# A minibinder for a Desulfobotulus MarR regulator

A proline set within a helix marks this site on the target, a DNA-binding MarR family transcriptional regulator from Desulfobotulus. The starting 80-residue minibinder lays its second and third helices around that ring. All structures and binding outcomes here are computed, and none has been measured in a laboratory.

Target sequence: MDDKRLFYLIHRVHGKLSHAVDQFLWDRLQITSAQLMALFYIRDHDGCLLKDLGEGIQLKSSGITGLVRRMEKNGLIRRTTCPHDGRGFRLYISPEGERIASGAMPMVAALNGIIREGFSVEEMDTVFRFLNTLLERLSGSLSFHPGQEGQDNGGRDPAV

Starting binder: DDLEELMKRLAERNPEFAEGFAEFLEFFKRLAKRMSPKTLKRIFEDALKELFDFFGLSEEEYAELKEIAFKVFKEEVLNQ

Predicted complex (target, then binder):
């Protein structure tokens, strides 16, 4: 029998995907899934600001700052400062970051092919619409603990 | 041979693609142990298009290289 409890089904699928993807990424490329998502975003939006990245991959500014610092330390990206104009840092993918993203893409493409197999274009369009609509609904407005919004507590950075 | 020709042409258009395509074939060799050739071919076709797009190859370049990519897939993955 198919599980129809949507929250639990999404959680279980995410868990299976994470285990399959994270092990490969770490063993072959020494990166995390979050770092890969950031690499793809920065590759597509070269010269983006930290806030652009945070919005693009659904991380709060405090979480994104730590992620970017670790990626820079590992040589995956570089920052270009503009100290006189005060706009902060622009992010660029490094040659090593491009190589890592390129090395991950074969697995991503194969996985997407597996995921789509057996579904029509129309069926997949519905799935894309559902998932993207869900992302929109969950961004920024759904909180079960209203007093925690706006708190910076290091390890409790809700997705917005 | 077809593999060497394909890898050379991919590298000429995008040097990192040749390395990526080799890894792509290795994934499919592992999948071949668990899937029928018919199912695997459909997955390969979908995945190949996405891979070409990622490395910036145009629809025209995909159409140009698709047939040899499938010959390589048959030779390296299905007939291993």
């Amino acid at each position: 029998m198919d599980d129809k409890r949507l929250f639990y089904l999404i959680h279980r699928v995410h868990g299976k995907l994470s285990h399959a993807v994270d092990q490969f990424l770490w063993d072959r490329l020494q990166i995390t899934s979050a770092q890969l998502m950031a690499l793809f975003y920065i590759r597509d939006h070269d010269g983006c600001l930290l806030k652009d990245l945070g919005e693009g991959i659904q991380l709060k500014s405090s979480g994104i700052t730590g992620l970017v610092r670790r990626m820079e330390k590992n040589g995956l990206i570089r920052r270009t400062t503009c100290p006189h104009d005060g706009r902060g840092f622009r992010l660029y993918i490094s040659p090593e970051g491009e190589r890592i993203a390129s090395g991950a893409m074969p697995m991503v493409a194969a996985l997407n092919g597996i995921i789509r197999e057996g579904f029509s274009v129309e069926e997949m369009d519905t799935v894309f619409r559902f998932l993207n609509t869900l992302l929109e609904r969950l961004s920024g407005s759904l909180s079960f603990h209203p007093g925690q919004e706006g708190q910076d507590n290091g390890g409790r950075d809700p997705a917005v | 041979d077809d593999l060497e020709e394909l890898m050379k042409r991919l590298a000429e258009r995008n040097p990192e693609f040749a390395e990526g395509f080799a890894e792509f074939l290795e994934f499919f060799k592992r999948l071949a142990k668990r899937m029928s050739p018919k199912t695997l071919k459909r997955i390969f076709e979908d995945a190949l298009k996405e891979l070409f797009d990622f490395f910036g190859l145009s629809e025209e370049e995909y159409a140009e290289l698709k047939e040899i990519a499938f010959k390589v897939f048959k030779e390296e993955v299905l007939n291993q």

Every substitution is in the binder, and each variant is built on and compared with the current lead, the best design so far.

## Beside the proline

Q: Binder F17 has no steady target contact, and G20 only grazes the target's P106. Is F17→L + G20→A predicted to be positive, negative or null for affinity?

A: Positive, and it becomes the current lead. L17 also makes no steady contact, while A20 rests on P106 and binder M35 gains the target's I114. Alanine may help by covering the proline and steadying its own helix, though the substitutions are not tested separately.

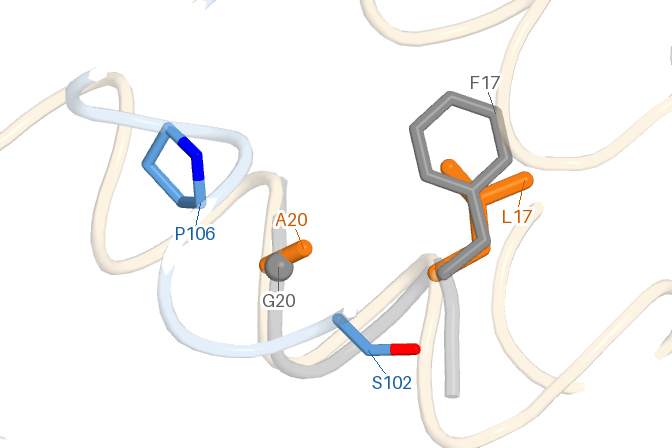
G20→A + F17→L near target S102 and P106, with old side chains gray, new ones orange and target residues blue. Throughout, dashed lines are the polar contacts of just the one model drawn; only those that persist from model to model count as bonds in the text.

## Along both binder helices

Q: Binder D46 touches target R116. F54 lies against target F40, R43, A101, S102 and M105, with a backbone hydrogen bond to R43. Would you keep or drop D46→S + F54→L?

A: Drop it; predicted binding suffers badly. No reliable bound arrangement emerges. Leucine may fill the aromatic ring's place poorly, but losing the acid beside R116 could also matter.

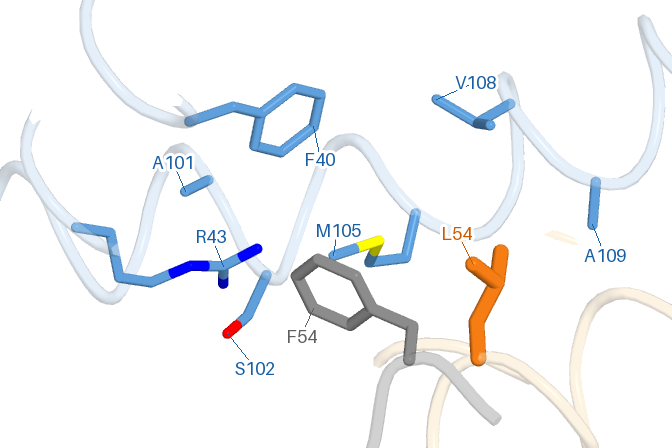
F54→L amid target F40, R43, A101, S102 and M105.

Q: Binder E23 forms a salt bridge with target R28 and touches P106, while F55 meets target S102. Would E23→N + F55→Y hurt the binder's grip?

A: Yes, it is expected to weaken binding greatly. The binder cannot be placed with confidence. Asparagine gives up both charge and reach, and tyrosine adds a hydroxyl that may not fit.

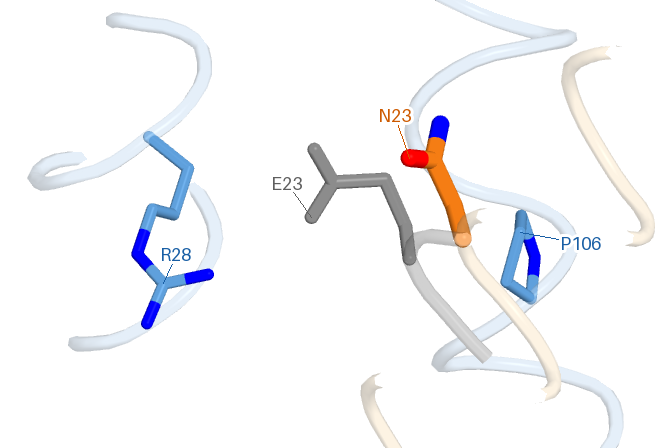
E23→N beside target R28 and P106.

Q: Binder T39 contacts target E117, and A47 sits against target A109. How would you characterise the outcome of T39→F + A47→L?

A: Severely impaired binding is predicted, with no trustworthy model of the complex. Both side chains grow, so crowding may hold the third helix off the target.

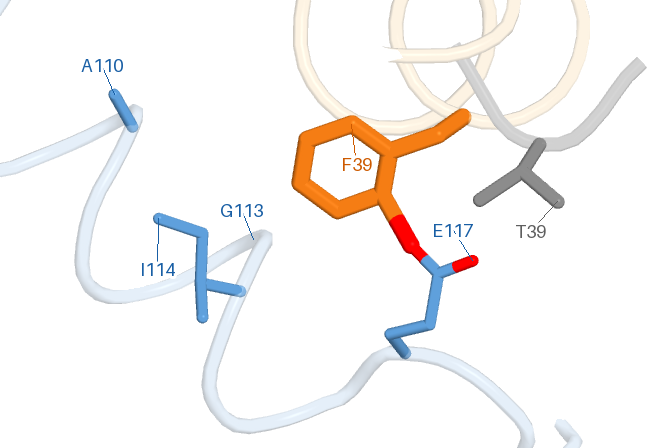
T39→F near target I114 and E117.

Q: Binder I43 covers target G113, I114 and E117, L51 covers M105 and P106, and F54 occupies the pocket by target F40 and R43. How does I43→G + L51→I + F54→T rate for affinity?

A: Negative, by prediction. G43 scarcely reaches the target, I51 keeps only P106, and T54 has no steady partner. The binder shifts, picking up contacts elsewhere but pulling its A20 and E23 off P106 and breaking the hydrogen bond from its E16 to target S102. Lost nonpolar bulk is a likely cause.

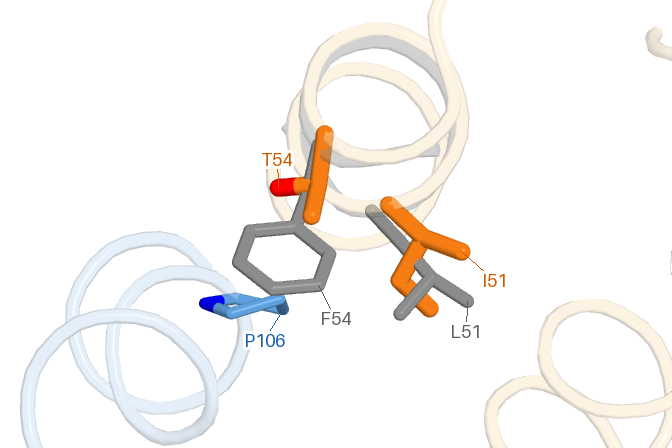
F54→T + L51→I with target P106, the old binder overlaid on the new pose.

## The patch around target G113 and I114

Q: Binder R42 forms a salt bridge with target E117, I43 lies over this patch, and F55 touches target S102. Keep or drop R42→N + I43→L + F55→N?

A: Drop it; modelled binding falls sharply, and no dependable pose is found. A charge pair, an aromatic ring and isoleucine's shape all go at once, so the cause cannot be singled out.

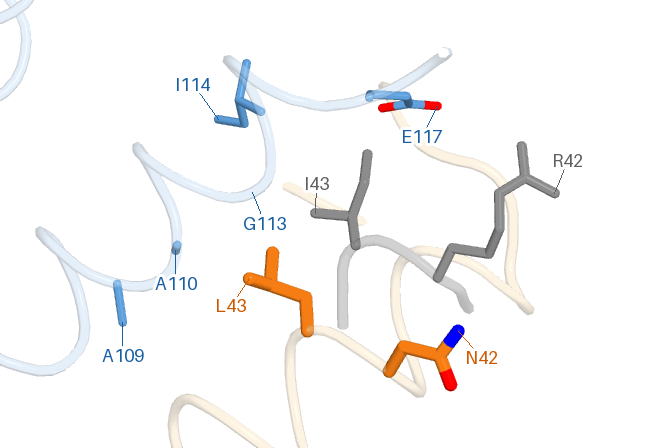
I43→L + R42→N near target G113, I114 and E117.

Q: Binder I43 rests on target G113, I114 and E117. Would I43→V alone hurt the grip?

A: Yes, weaker binding is predicted. V43 touches the same residues, so the contacts do not explain the loss. With one carbon fewer, valine may fit more loosely.

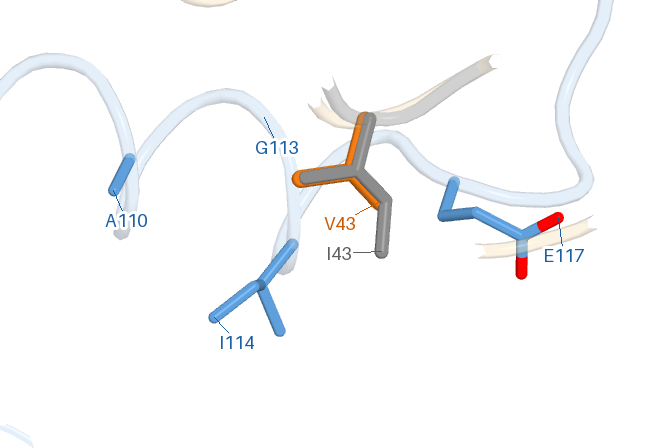
I43→V against target G113, I114 and E117.

Q: Binder I43 covers that same patch, while E50 touches target A109 and hydrogen-bonds to N112. What is the outcome of I43→H + E50→K?

A: Predicted binding is heavily impaired, and the binder's placement becomes uncertain. A polar ring may suit the patch poorly, and lysine brings a positive charge toward the target's R116.

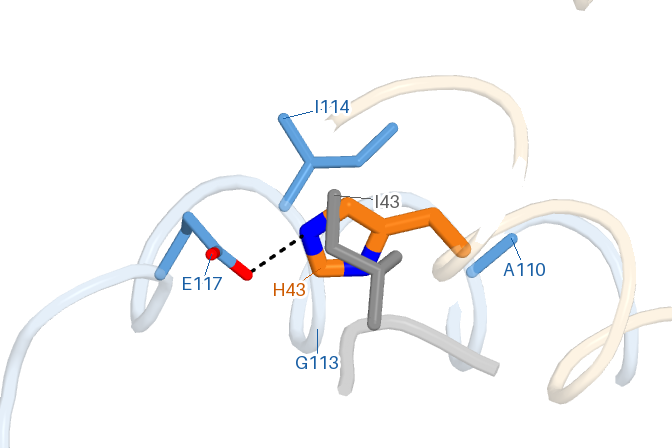
I43→H by target G113, I114 and E117.

Q: With binder I43 again on target G113, I114 and E117, is I43→M positive, negative or null?

A: Strongly negative in the prediction, with no convincing complex. Methionine is nonpolar too, but long and flexible. Glycine leaves the target's backbone exposed here, and a compact side chain branched near its own backbone probably fits it better.

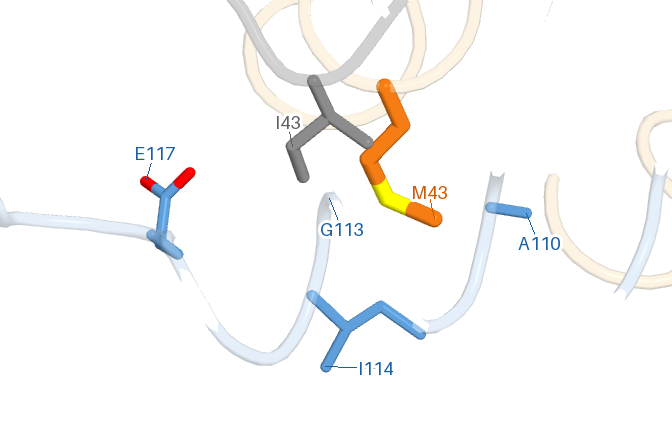
I43→M by target G113, I114 and E117.

## Around target S102, P106 and M107

Q: Binder E16 hydrogen-bonds to target S102, F27 contacts M107 and A110, and F54 fills the pocket by target F40 and R43. Keep or drop E16→L + F27→W + F54→M?

A: Drop it; binding is expected to suffer greatly. There is no reliable pose to inspect. Losing the ring at 54 is one plausible cause, and added bulk at 27 another.

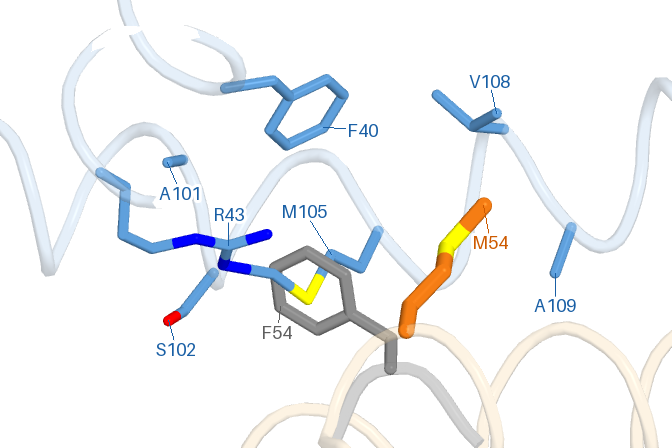
F54→M amid target F40, R43, S102 and M105.

Q: Binder A20 touches target P106, and F27 touches M107 and A110. Would A20→P + F27→W hurt the grip?

A: Yes, predicted binding weakens. P20 adds target S102 and W27 adds target F24, but binder E16 loses its hydrogen bond and D46 leaves target R116. Proline may distort the binder's helix, or tryptophan may be too large.

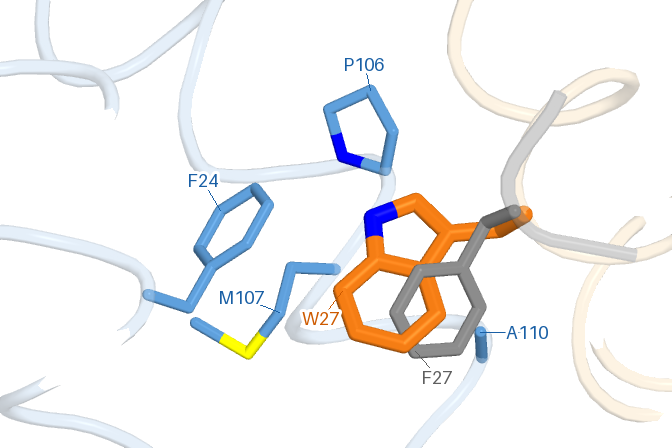
F27→W near target F24, P106, M107 and A110.

Q: Binder E23 pairs with target R28 and leans on P106. How would you characterise E23→L?

A: Predicted binding is essentially unchanged, so the current lead stays. L23 lies against target F24 and P106, and binder E50 forms a salt bridge with target R116 as D46 lets go of it. These gains may offset the lost pairing with R28.

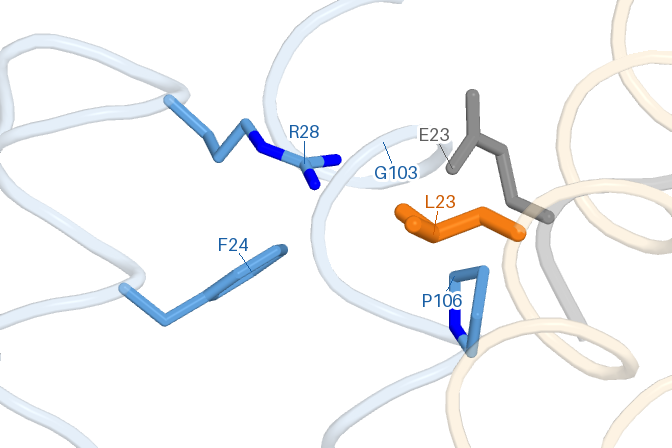
E23→L among target F24, R28 and P106.

## The third helix, from target R116 to F40

Q: Binder I43 sits on target G113, I114 and E117, D46 on R116, and F54 in the pocket by target F40 and R43. How does I43→V + D46→T + F54→Y rate?

A: Positive for predicted affinity, and all three substitutions enter the current lead. V43 keeps the same partners, and T46 settles on G113. Y54 holds most of the pocket and hydrogen-bonds to R43 through its side chain. Since valine alone is unfavorable, the gain probably comes from T46, Y54 or the combination.

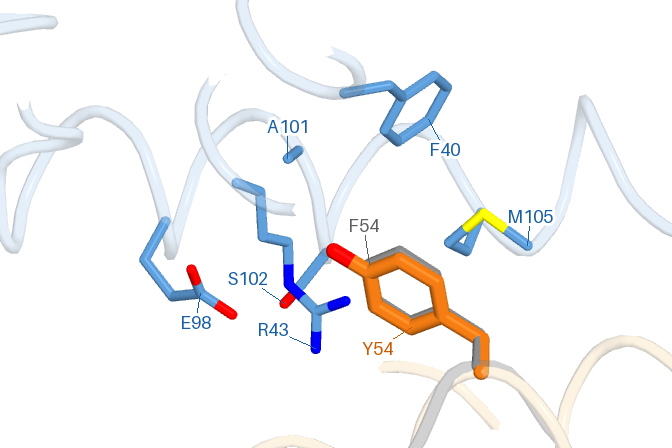
F54→Y amid target F40, R43, S102 and M105.

## The second helix, from target M107 to E98

Q: The binder's F24 lies on target P106. Keep or drop F24→L?

A: Either way; computed binding hardly shifts, and the current lead retains phenylalanine. L24 still covers P106, suggesting that this contact needs no aromatic ring.

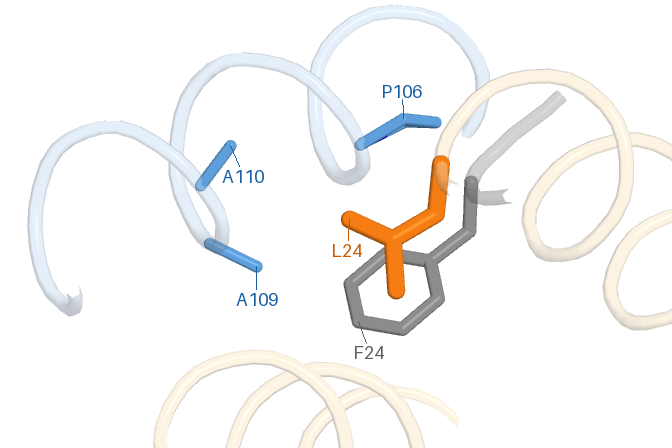
Binder F24→L beside target P106, A109 and A110.

Q: Binder F27 contacts target M107 and A110. Would F27→L hurt the grip?

A: No, it is predicted to improve it, and L27 joins the current lead. Leucine keeps M107 and trades A110 for target F24 and P106. A smaller nonpolar side chain may nestle better here, consistent with both tryptophan variants faring worse.

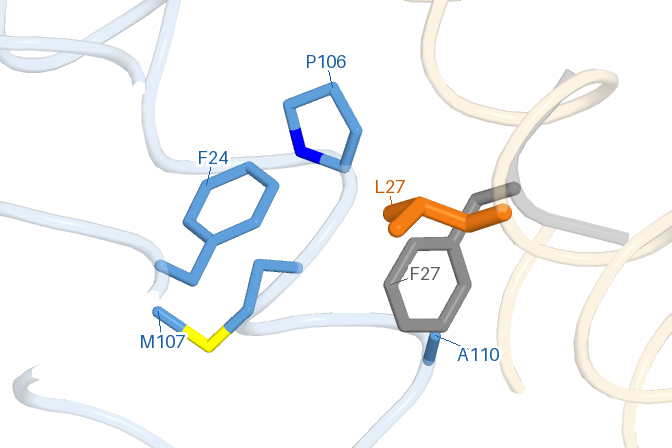
F27→L among target F24, P106, M107 and A110.

Q: Binder E16 hydrogen-bonds to target S102. What is the outcome of E16→L alone?

A: Improved binding is predicted, and the substitution is carried forward. L16 lies along target E98, R99 and S102. Binder Y54 regains the backbone hydrogen bond to target R43, while L27 leaves target F24. Leucine probably helps by covering the carbon stems of E98 and R99 and removing a negative charge near E98. The earlier loss with L16 thus likely arose from its companion substitutions.

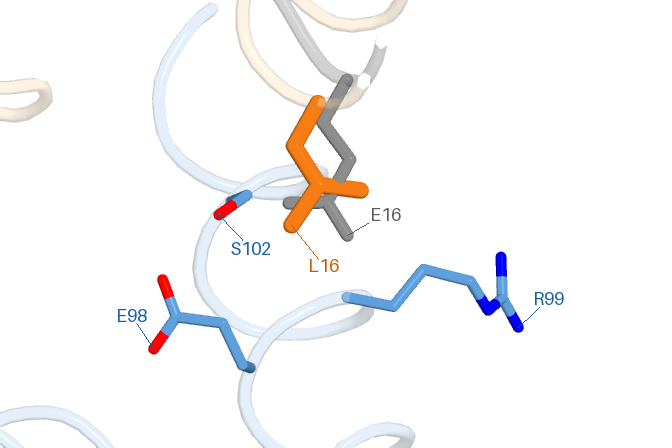
E16→L beside target E98, R99 and S102.

## The whole interface

The best design carries E16→L + F17→L + G20→A + F27→L + I43→V + D46→T + F54→Y. It is predicted to bind far better than the start, with a confidently modelled interface.

Best binder: DDLEELMKRLAERNPLLAEAFAEFLELFKRLAKRMSPKTLKRVFETALKELFDYFGLSEEEYAELKEIAFKVFKEEVLNQ

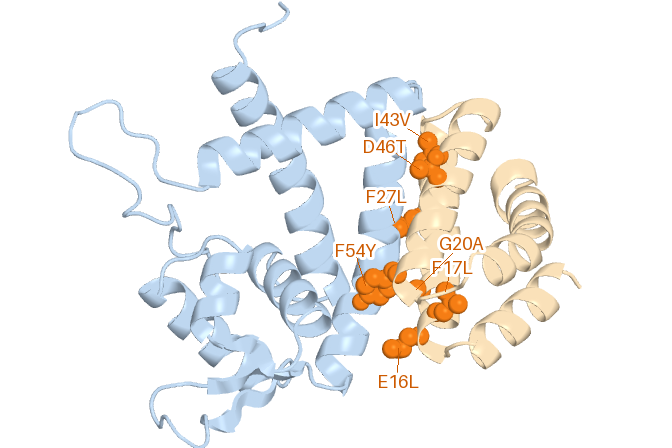
The final complex, with the target pale blue, the binder pale orange and side chains that differ from the start as orange spheres.

The predictions favor nonpolar cover along the target's helix from E98 to I114. Around target P106 and M107, that means binder A20, leucine at 27 and 51, and phenylalanine or leucine at 24. Leucine at binder 16 suits the stretch by target E98 and R99.

They also favor an aromatic ring at binder 54, with tyrosine able to hydrogen-bond to target R43. Binder 43 suits a compact, branched side chain over target G113 and I114: isoleucine, or valine together with T46 and Y54. Binder R42 and E50 retain polar links to target E117 and N112, while position 23 accepts glutamate or leucine.

The clearest thing to avoid is methionine at binder 43. Non-aromatic residues at 54, tryptophan at 27, proline at 20, replacements of F55 and extra bulk at 39 and 47 also appear only in variants predicted to bind worse, though none is tested alone.